The target is a bacterial alkylhydroperoxidase.

Target sequence: MYGAMANEPALYEGYATTYSLFRAECGFTPVEQEVILLVISRGNACDYCMAAHSFVADKMSKVPPEITDAIRDGRPIADAKIQALATFTKIMFDTRGRPSEAGVQEFLATGYSEKNILGIILAIGLKTFSNYANHVFHTPIDAVFASRVWKAP

Starting minibinder: LREFLEFVLRILKVMADEMEDEEEKEAFRKLIKSVEEILNSGDDESFTEDIKEIQELLSKRGILFLI

This is the structural model for those sequences.
Amino acid sequence: MYGAMANEPALYEGYATTYSLFRAECGFTPVEQEVILLVISRGNACDYCMAAHSFVADKMSKVPPEITDAIRDGRPIADAKIQALATFTKIMFDTRGRPSEAGVQEFLATGYSEKNILGIILAIGLKTFSNYANHVFHTPIDAVFASRVWKAP
Amino acid sequence: LREFLEFVLRILKVMADEMEDEEEKEAFRKLIKSVEEILNSGDDESFTEDIKEIQELLSKRGILFLI
Repeated sequence: MYGAMANEPALYEGYATTYSLFRAECGFTPVEQEVILLVISRGNACDYCMAAHSFVADKMSKVPPEITDAIRDGRPIADAKIQALATFTKIMFDTRGRPSEAGVQEFLATGYSEKNILGIILAIGLKTFSNYANHVFHTPIDAVFASRVWKAP
Repeated sequence: LREFLEFVLRILKVMADEMEDEEEKEAFRKLIKSVEEILNSGDDESFTEDIKEIQELLSKRGILFLI
């Protein structure tokens, strides 16, 4: 059962394009990019993407494992600015884009911008494409990700 | 699209380095070579057709959902 995204070229093109733009144009560091993607994938309960992005965080983006593990487990992150990013990403995800005005101002006060908020929206969109496709088609977790398998609580 | 495949290529190389199973590692090396050949071609028409083939191979391994 391989309902891979490539079987619908329009979805694949949308995903590949938005993914590339998120990585290159939204003004987030590699660490911040992984935090956003992990928070969203955890919110969607996507076991494939949690394993895969944990691997990318560890091996490519060099995210400190304590940050990755905190997100995976739903625990606080010690770095205050990274915690603010994870919190606001979760608020945007959980509320379906309806954060409180105070919540927006608190996020901006940490040094992030309105452009960064729009980048988080882009990330939520692109992870909807991949998390949902992985869910409905039961994408198997690659053996190389075995040490980072995650089960939704 | 080219930028997406460049990122995918970096991920594939890291995955291959982390693999213990020699058969899987060799399969990834072949995939990496195919992606590299496409990225190095520079021809947009050939690029489009090669991309469809690479998308199919990546989809079978779930890698497209990784990114």

All structures and binding effects described here are computed predictions, not measurements.

## Design 1

Swapped into the starting binder, Leu1Met/Ile11Leu/Gln55Lys/Glu56Lys is predicted to boost binding. The binder's N-terminal Met1 lies against target Tyr12, Glu13 and Ala16, where leucine only grazes Ala16. In the binder's first helix, Leu11 trades target Val56 for Phe55 and keeps Met60. Better nonpolar packing may explain the gain, though no replacement is isolated. This design becomes the incumbent, the one to beat.

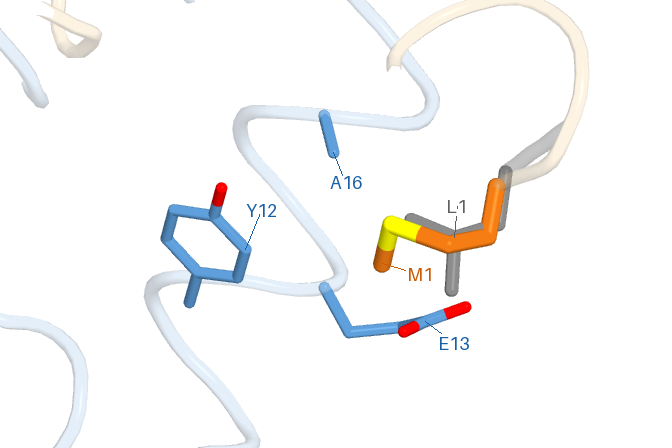
Leu1Met beside target Tyr12, Glu13 and Ala16, with the old side chain gray, the new one orange and target residues blue. Dashes in these pictures mark polar contacts in a single prediction; the description keeps to bonds found in a majority of the models.

## Design 2

Once Glu3Ile/Glu18Ala/Ile63Gln/Ile67Val is made, the binder is expected to grip more loosely than the incumbent. Ala18 cannot form glutamate's salt bridge to target Lys59, and the shorter Val67 at the end of the binder's tail loses target Tyr48. Either loss could outweigh the new packing of binder Ile3 against target Ser20. The incumbent stays.

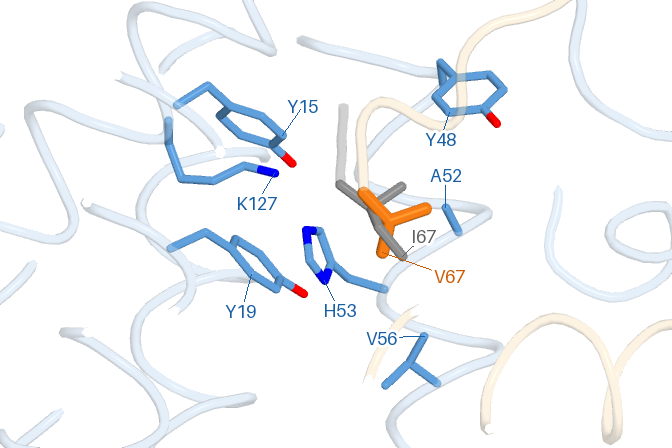
Ile67Val among target Tyr15, Tyr19, Tyr48 and Ala52.

## Design 3

With Glu3Leu/Phe7Leu/Glu18Phe/Leu66Phe, predicted affinity stays about the same. The binder shifts, and its Phe66 settles against target Tyr48, Ala52 and His53. Binder Phe18 still touches target Phe55 and Lys59 but has no charge for the salt bridge. Gains and losses may cancel, and nothing carries forward.

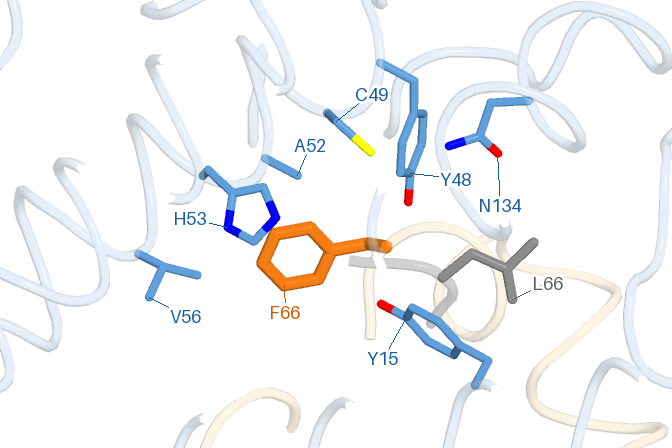
Leu66Phe near target Tyr15, Tyr48, Ala52 and His53.

## Design 4

Introduced into the incumbent, Phe7Trp/Met15Tyr/Leu66Thr leaves modelled binding essentially unaltered. The binder's larger Trp7 adds target Val56, while its Tyr15 hydrogen-bonds to target Asp142 but gives up Phe55. Binder Thr66 exchanges leucine's packing for a backbone hydrogen bond to target Asn134. These look like even trades, and the incumbent stands.

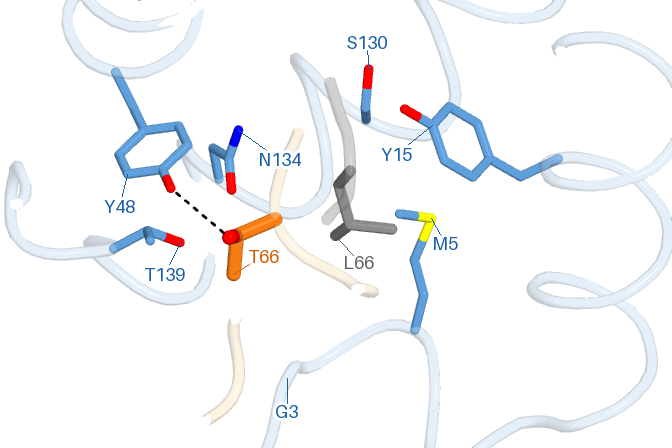
Leu66Thr near target Met5, Tyr15, Ser130 and Asn134.

## Design 5

Once Ile63Val/Leu66Asn/Ile67Leu is made, the predicted grip loosens. Binder Asn66 hydrogen-bonds to target Asn134, and the backbone of binder Leu67 adds bonds to target His53, Lys127 and Ser130. Elsewhere, binder Met1 loses target Tyr12 and binder Met15 loses target Phe145. With the tail looking better connected, the contacts don't readily explain the decline. The set is dropped.

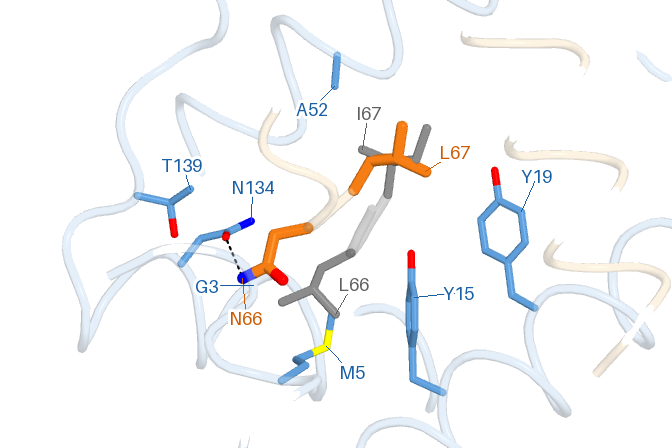
Leu66Asn/Ile67Leu with target Met5, Tyr19, Ala52 and Asn134.

## Design 6

With Phe4Ile/Met15Asn/Phe65Val, computed affinity falls sharply. No reliable bound arrangement emerges, so only the old contacts offer clues. In the incumbent, which stays, Phe4 rests on target Tyr15, Ala16 and Tyr19, and binder Met15 on target Phe55, Asp142, Val144 and Phe145. Removing a ring from one largely nonpolar patch and putting an amide into the other plausibly undermines both.

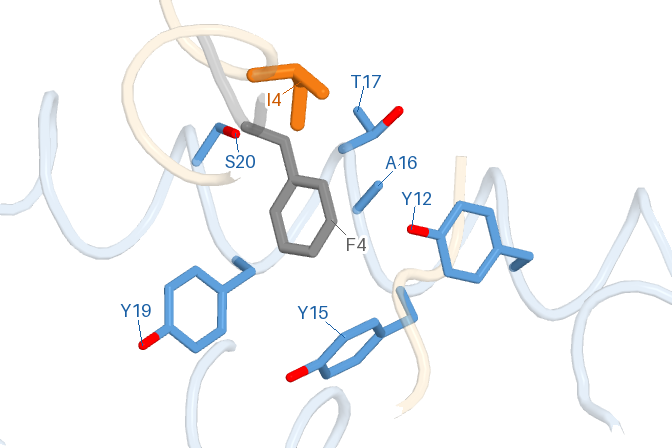
Phe4Ile, laid onto the incumbent's pose, beside target Tyr12, Tyr15, Ala16 and Tyr19.

## Design 7

Swapped into the incumbent, Met15Phe/Lys55Trp/Ile63Met/Phe65Val is predicted to impair binding severely. Binder Phe15 loses target Asp142, while Trp55 in the binder's third helix adds target Met5 and Ala6. The contacts don't account for so large a drop, although rigid rings may fit poorly where flexible chains sit. None of this is kept.

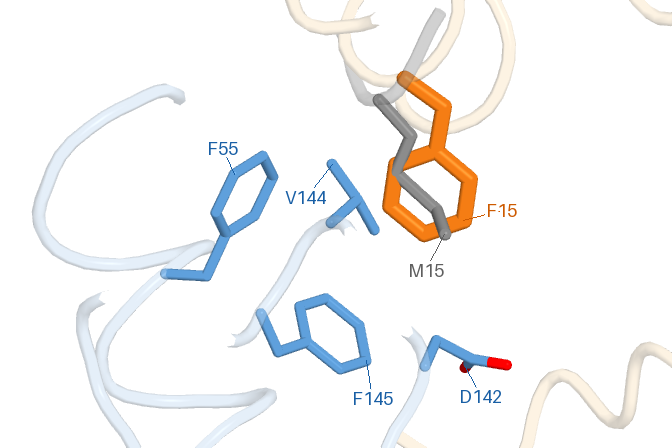
Met15Phe against target Phe55, Asp142, Val144 and Phe145.

## Design 8

Once Arg10Asn/Ile51Ala/Leu66Asn is made, the binder is expected to hold on more tightly. The amide of binder Asn66 hydrogen-bonds to target Asn134 and the backbone of Gly3 and Met5, which leucine's side chain cannot do. Binder Ala51 and Phe47 both gain target Tyr12, perhaps because alanine lets the third helix approach. Leu66Asn also appears in the weaker design 5, so context evidently matters. This is the new incumbent.

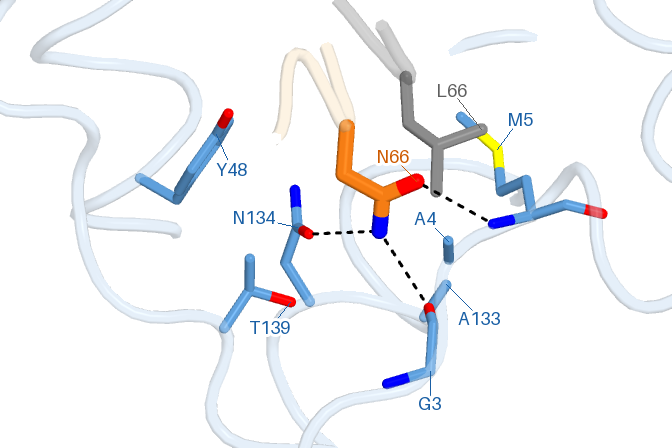
Leu66Asn among target Gly3, Met5, Tyr48 and Asn134.

## Design 9

With Met1Thr/Phe4Leu/Met15Ile/Ile67Ala, affinity is predicted to drop steeply. Binder Leu4 loses target Tyr12 and Tyr15, and binder Ala67 gives up isoleucine's backbone hydrogen bonds and its packing against target Ala52, His53 and Phe145. The binder shifts, and its Phe47 loses contacts too. Trimming several hydrophobic side chains together probably removes too much support. The incumbent remains.

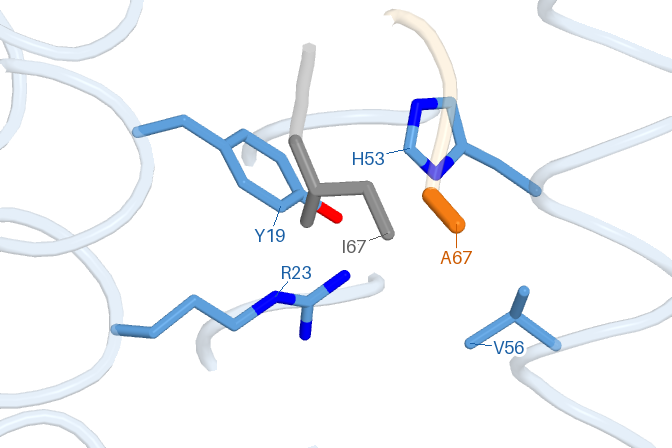
Ile67Ala, with the old binder laid onto the new pose, near target Tyr19, Arg23, His53 and Val56.

## Design 10

Placed in the incumbent, Leu5Phe/Lys52Val/Ser59Val weakens modelled binding. Neither valine makes lasting contact with the target. Binder Phe5 reaches target Tyr12, but binder Phe47 loses that same residue, so the added ring may merely displace an existing partner. The replacements are discarded.

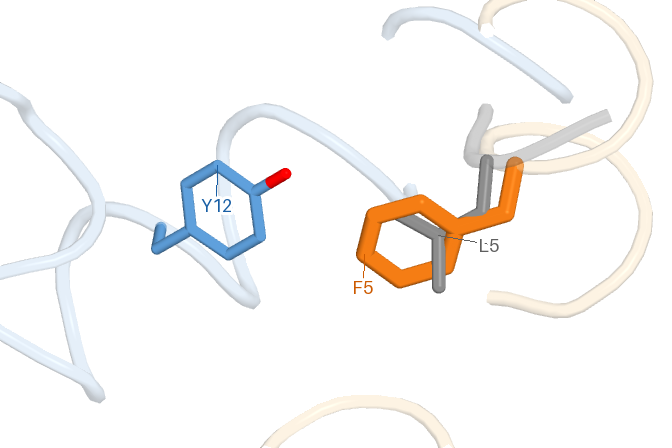
Leu5Phe beside target Tyr12.

## Design 11

Once Val14Trp/Lys52Trp/Leu64Met is made, the expected grip is far looser. Binder Trp14 loses target Met60, and the nearby salt bridge between binder Glu18 and target Lys59 disappears, suggesting that the indole crowds this spot. New contacts from binder Trp52 to target Ala6 and Asn7, and from binder Met64 to target Tyr48 and Thr139, apparently cannot compensate. The incumbent holds.

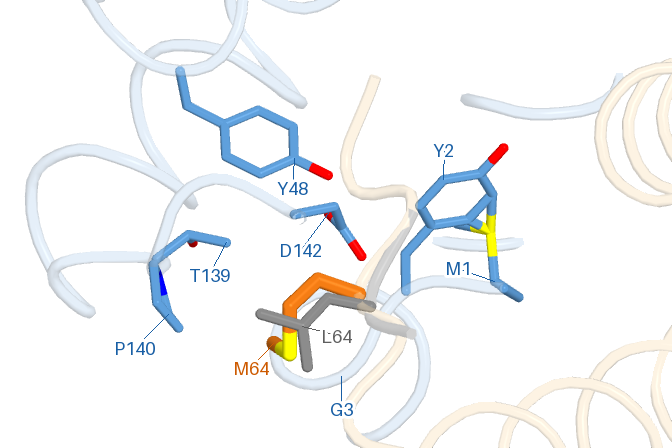
Leu64Met near target Tyr48, Thr139, Pro140 and Asp142.

## Design 12

With Thr48Lys/Ile63Val/Leu64Asn, computed affinity decreases greatly. Binder Lys48 forms a salt bridge with target Glu13, replacing threonine's hydrogen bond there and losing its contact with target Pro9. Binder Asn64 gains hydrogen bonds to the target backbone, while binder Asn66 loses its bond to target Gly3. These exchanges leave the size of the drop unexplained, and none is retained.

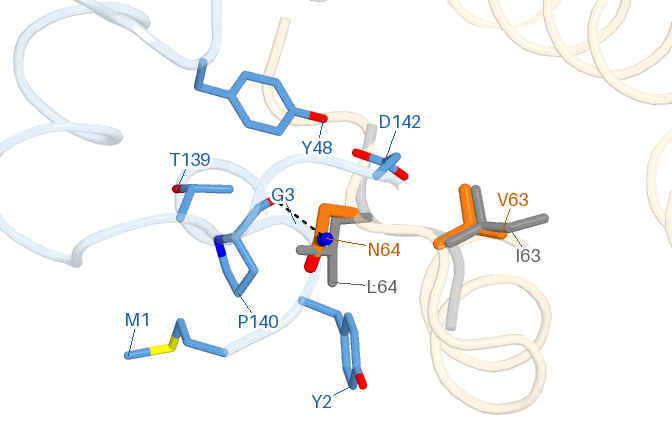
Ile63Val/Leu64Asn with target Tyr2, Gly3, Pro140 and Asp142.

## Design 13

Swapped into the incumbent, Val14Ala/Leu64Gln/Phe65Ala is predicted to strengthen binding. Binder Gln64 hydrogen-bonds to the backbone of target Met1 and Tyr2 while touching Tyr48, Thr139, Pro140 and Asp142. Its reach may suit this site better than asparagine's. Binder Ala65 keeps its backbone bonds to target Tyr48 and Asp142 without a ring, and binder Ala14 still meets target Phe55 and Met60. All three replacements enter the incumbent.

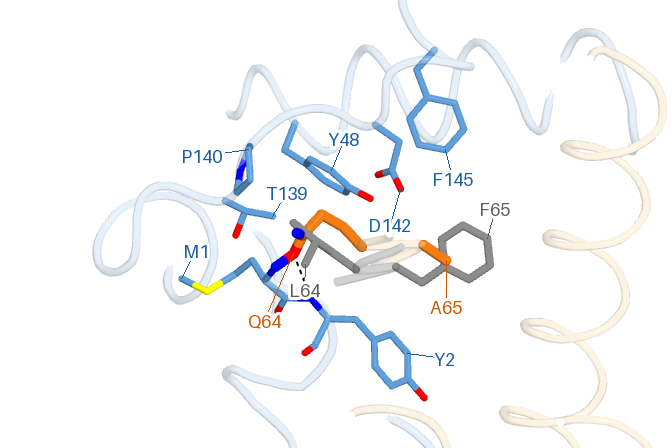
Leu64Gln/Phe65Ala among target Met1, Tyr2, Tyr48, Asp142 and Phe145.

## Design 14

Once Asp17Gly/Asp43Thr/Ser59Val is made, the modelled grip slackens. Binder Val59 leans on target Tyr2, but binder Phe47 loses target Tyr12 and Glu13. Binder positions 17 and 43 have no lasting target contact, so any effect is probably indirect, such as glycine destabilizing the first helix. The incumbent is unchanged.

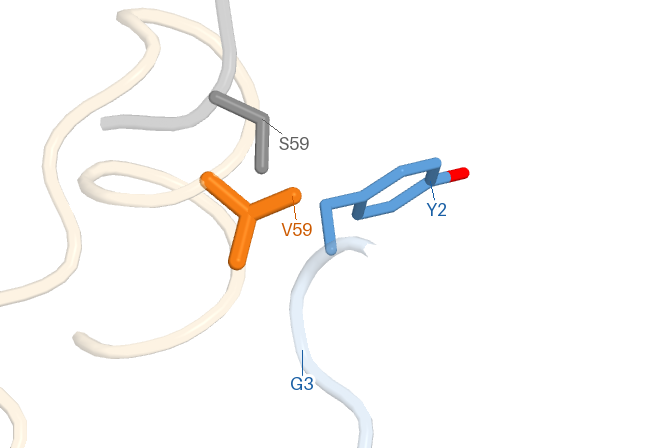
Ser59Val beside target Tyr2 and Gly3.

## Design 15

With Asn10Arg/Leu11Ile/Glu18Asn, affinity is expected to decrease. Binder Arg10 gains packing against target Met60, but binder Ile11 exchanges target Phe55 and Phe145 for Val56. The binder's neutral Asn18 offers target Lys59 a hydrogen bond in place of a salt bridge. Lost charge pairing or lost aromatic partners could be responsible, and the design is set aside.

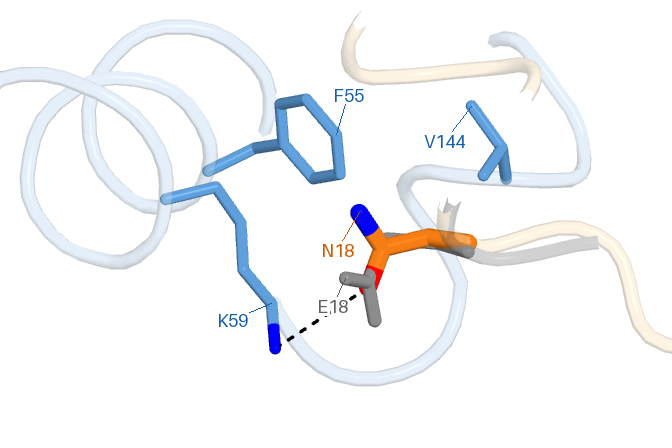
Glu18Asn near target Phe55, Lys59 and Val144.

## Design 16

Introduced into the incumbent, Phe47Trp/Ile54Tyr/Leu58Ile greatly impairs predicted binding. All three sit in the binder's third helix. Trp47 keeps target Glu13 but loses Tyr12 and Ala16, binder Tyr54 takes up target Tyr12, and binder Ile58 leaves target Tyr2. This face seems sensitive to side-chain size and shape. The incumbent stays.

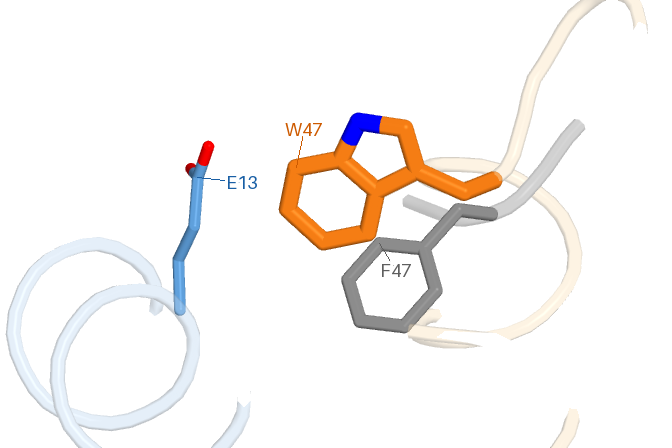
Phe47Trp, with the old binder laid onto the new pose, beside target Glu13.

## Design 17

Once Phe4Tyr/Ala65Glu/Asn66Gln is made, the binder is predicted to grip about as tightly as the incumbent. Its Tyr4 preserves phenylalanine's packing, its Glu65 hydrogen-bonds to target Tyr12, and its Gln66 bonds to the backbone of target Ala4 and Met5. The extra bonds may only repay the cost of stripping water from polar groups. The set is not adopted.

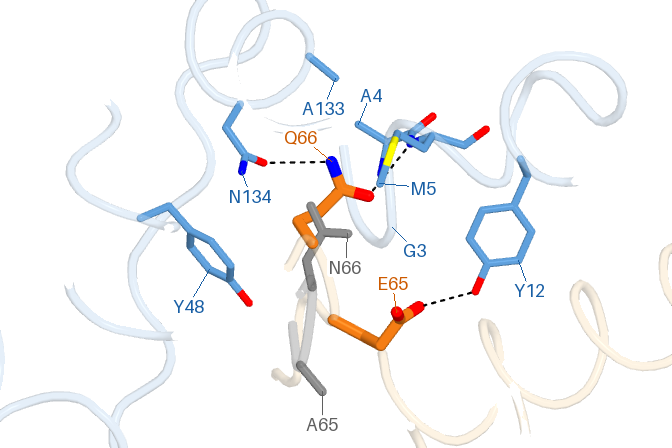
Ala65Glu/Asn66Gln with target Ala4, Met5, Tyr12, Tyr48 and Asn134.

## Design 18

With Glu3Asp/Phe7Val/Ala14Leu/Lys55Glu, computed affinity declines. Binder Val7 only brushes target Tyr19, whereas phenylalanine spans Tyr19, Arg23 and Met60, so valine may be too short. Binder Glu55 finds different neighbours and loses lysine's hydrogen bond to target Asn7. Although binder Leu14 adds target Lys59, the incumbent keeps its place.

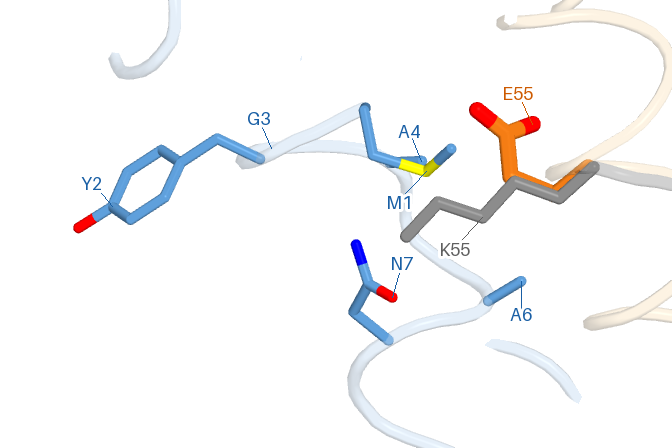
Lys55Glu near target Met1, Tyr2, Ala6 and Asn7.

## Design 19

Swapped into the incumbent, Phe7Leu/Gly62Arg/Asn66Ser is predicted to improve binding. Binder Leu7 keeps target Tyr19 and trades Arg23 and Met60 for Ser20. Binder Ser66 retains the backbone bond to target Tyr48 and gains Met1, but loses the bond to Asn134. Arg62, in the binder's tail, has no persistent target partner. The contacts offer no clear cause for the gain. All three replacements carry forward.

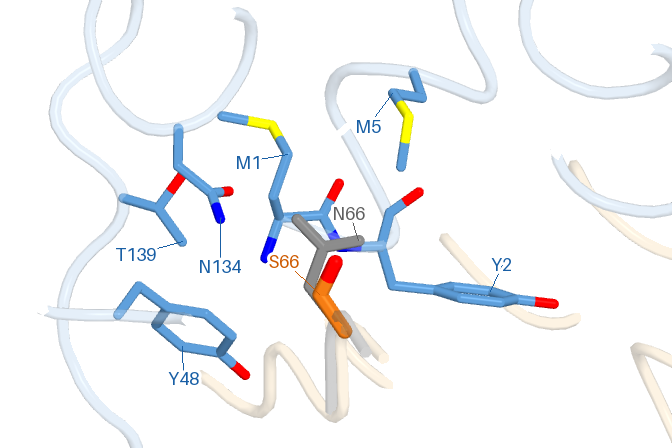
Asn66Ser among target Met1, Tyr48 and Asn134.

## What the predictions favor

Design 19 is the best overall, with far stronger predicted binding than the starting binder. It accumulates the replacements from designs 1, 8, 13 and 19.

Final sequence: MREFLELVLNLLKAMADEMEDEEEKEAFRKLIKSVEEILNSGDDESFTEDAKEIKKLLSKRRIQASI

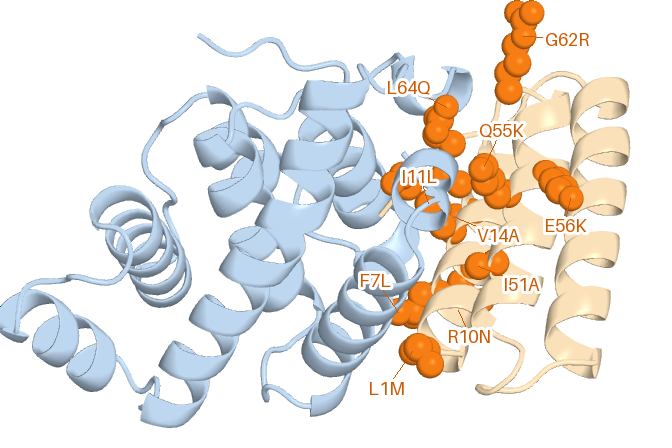
The whole final complex, with the target pale blue, the binder pale orange and side chains that differ from the start as orange spheres.

Because replacements always arrive in groups, preferences at single positions are inferences. On the binder's first helix, the predictions favor an aromatic ring at position 4, against target Tyr12, Tyr15, Ala16 and Tyr19, and leucine or a larger hydrophobe at binder position 7. Binder Leu11, a small residue at 14 and a flexible Met15 cover the target patch around Phe55, Met60 and Val144, while binder Glu18 pairs with target Lys59.

On the binder's third helix, they favor Phe47 and a small Ala51 against target Tyr12, and Leu58 against target Tyr2. Binder Thr48 and Lys55 supply hydrogen bonds to target Glu13 and Asn7, respectively. The binder's tail does best with glutamine at 64, a compact polar residue at 66 and isoleucine at 67, its backbone bonding to target residues including Tyr15, Tyr48 and Asp142. Alanine suffices at binder position 65.

The predictions argue against trimming several hydrophobic anchors together and against tryptophan at binder positions 14, 47, 52 or 55, which appears only in designs computed to be far weaker. They also discourage chasing new contacts at the expense of established ones, particularly binder Phe47 against target Tyr12.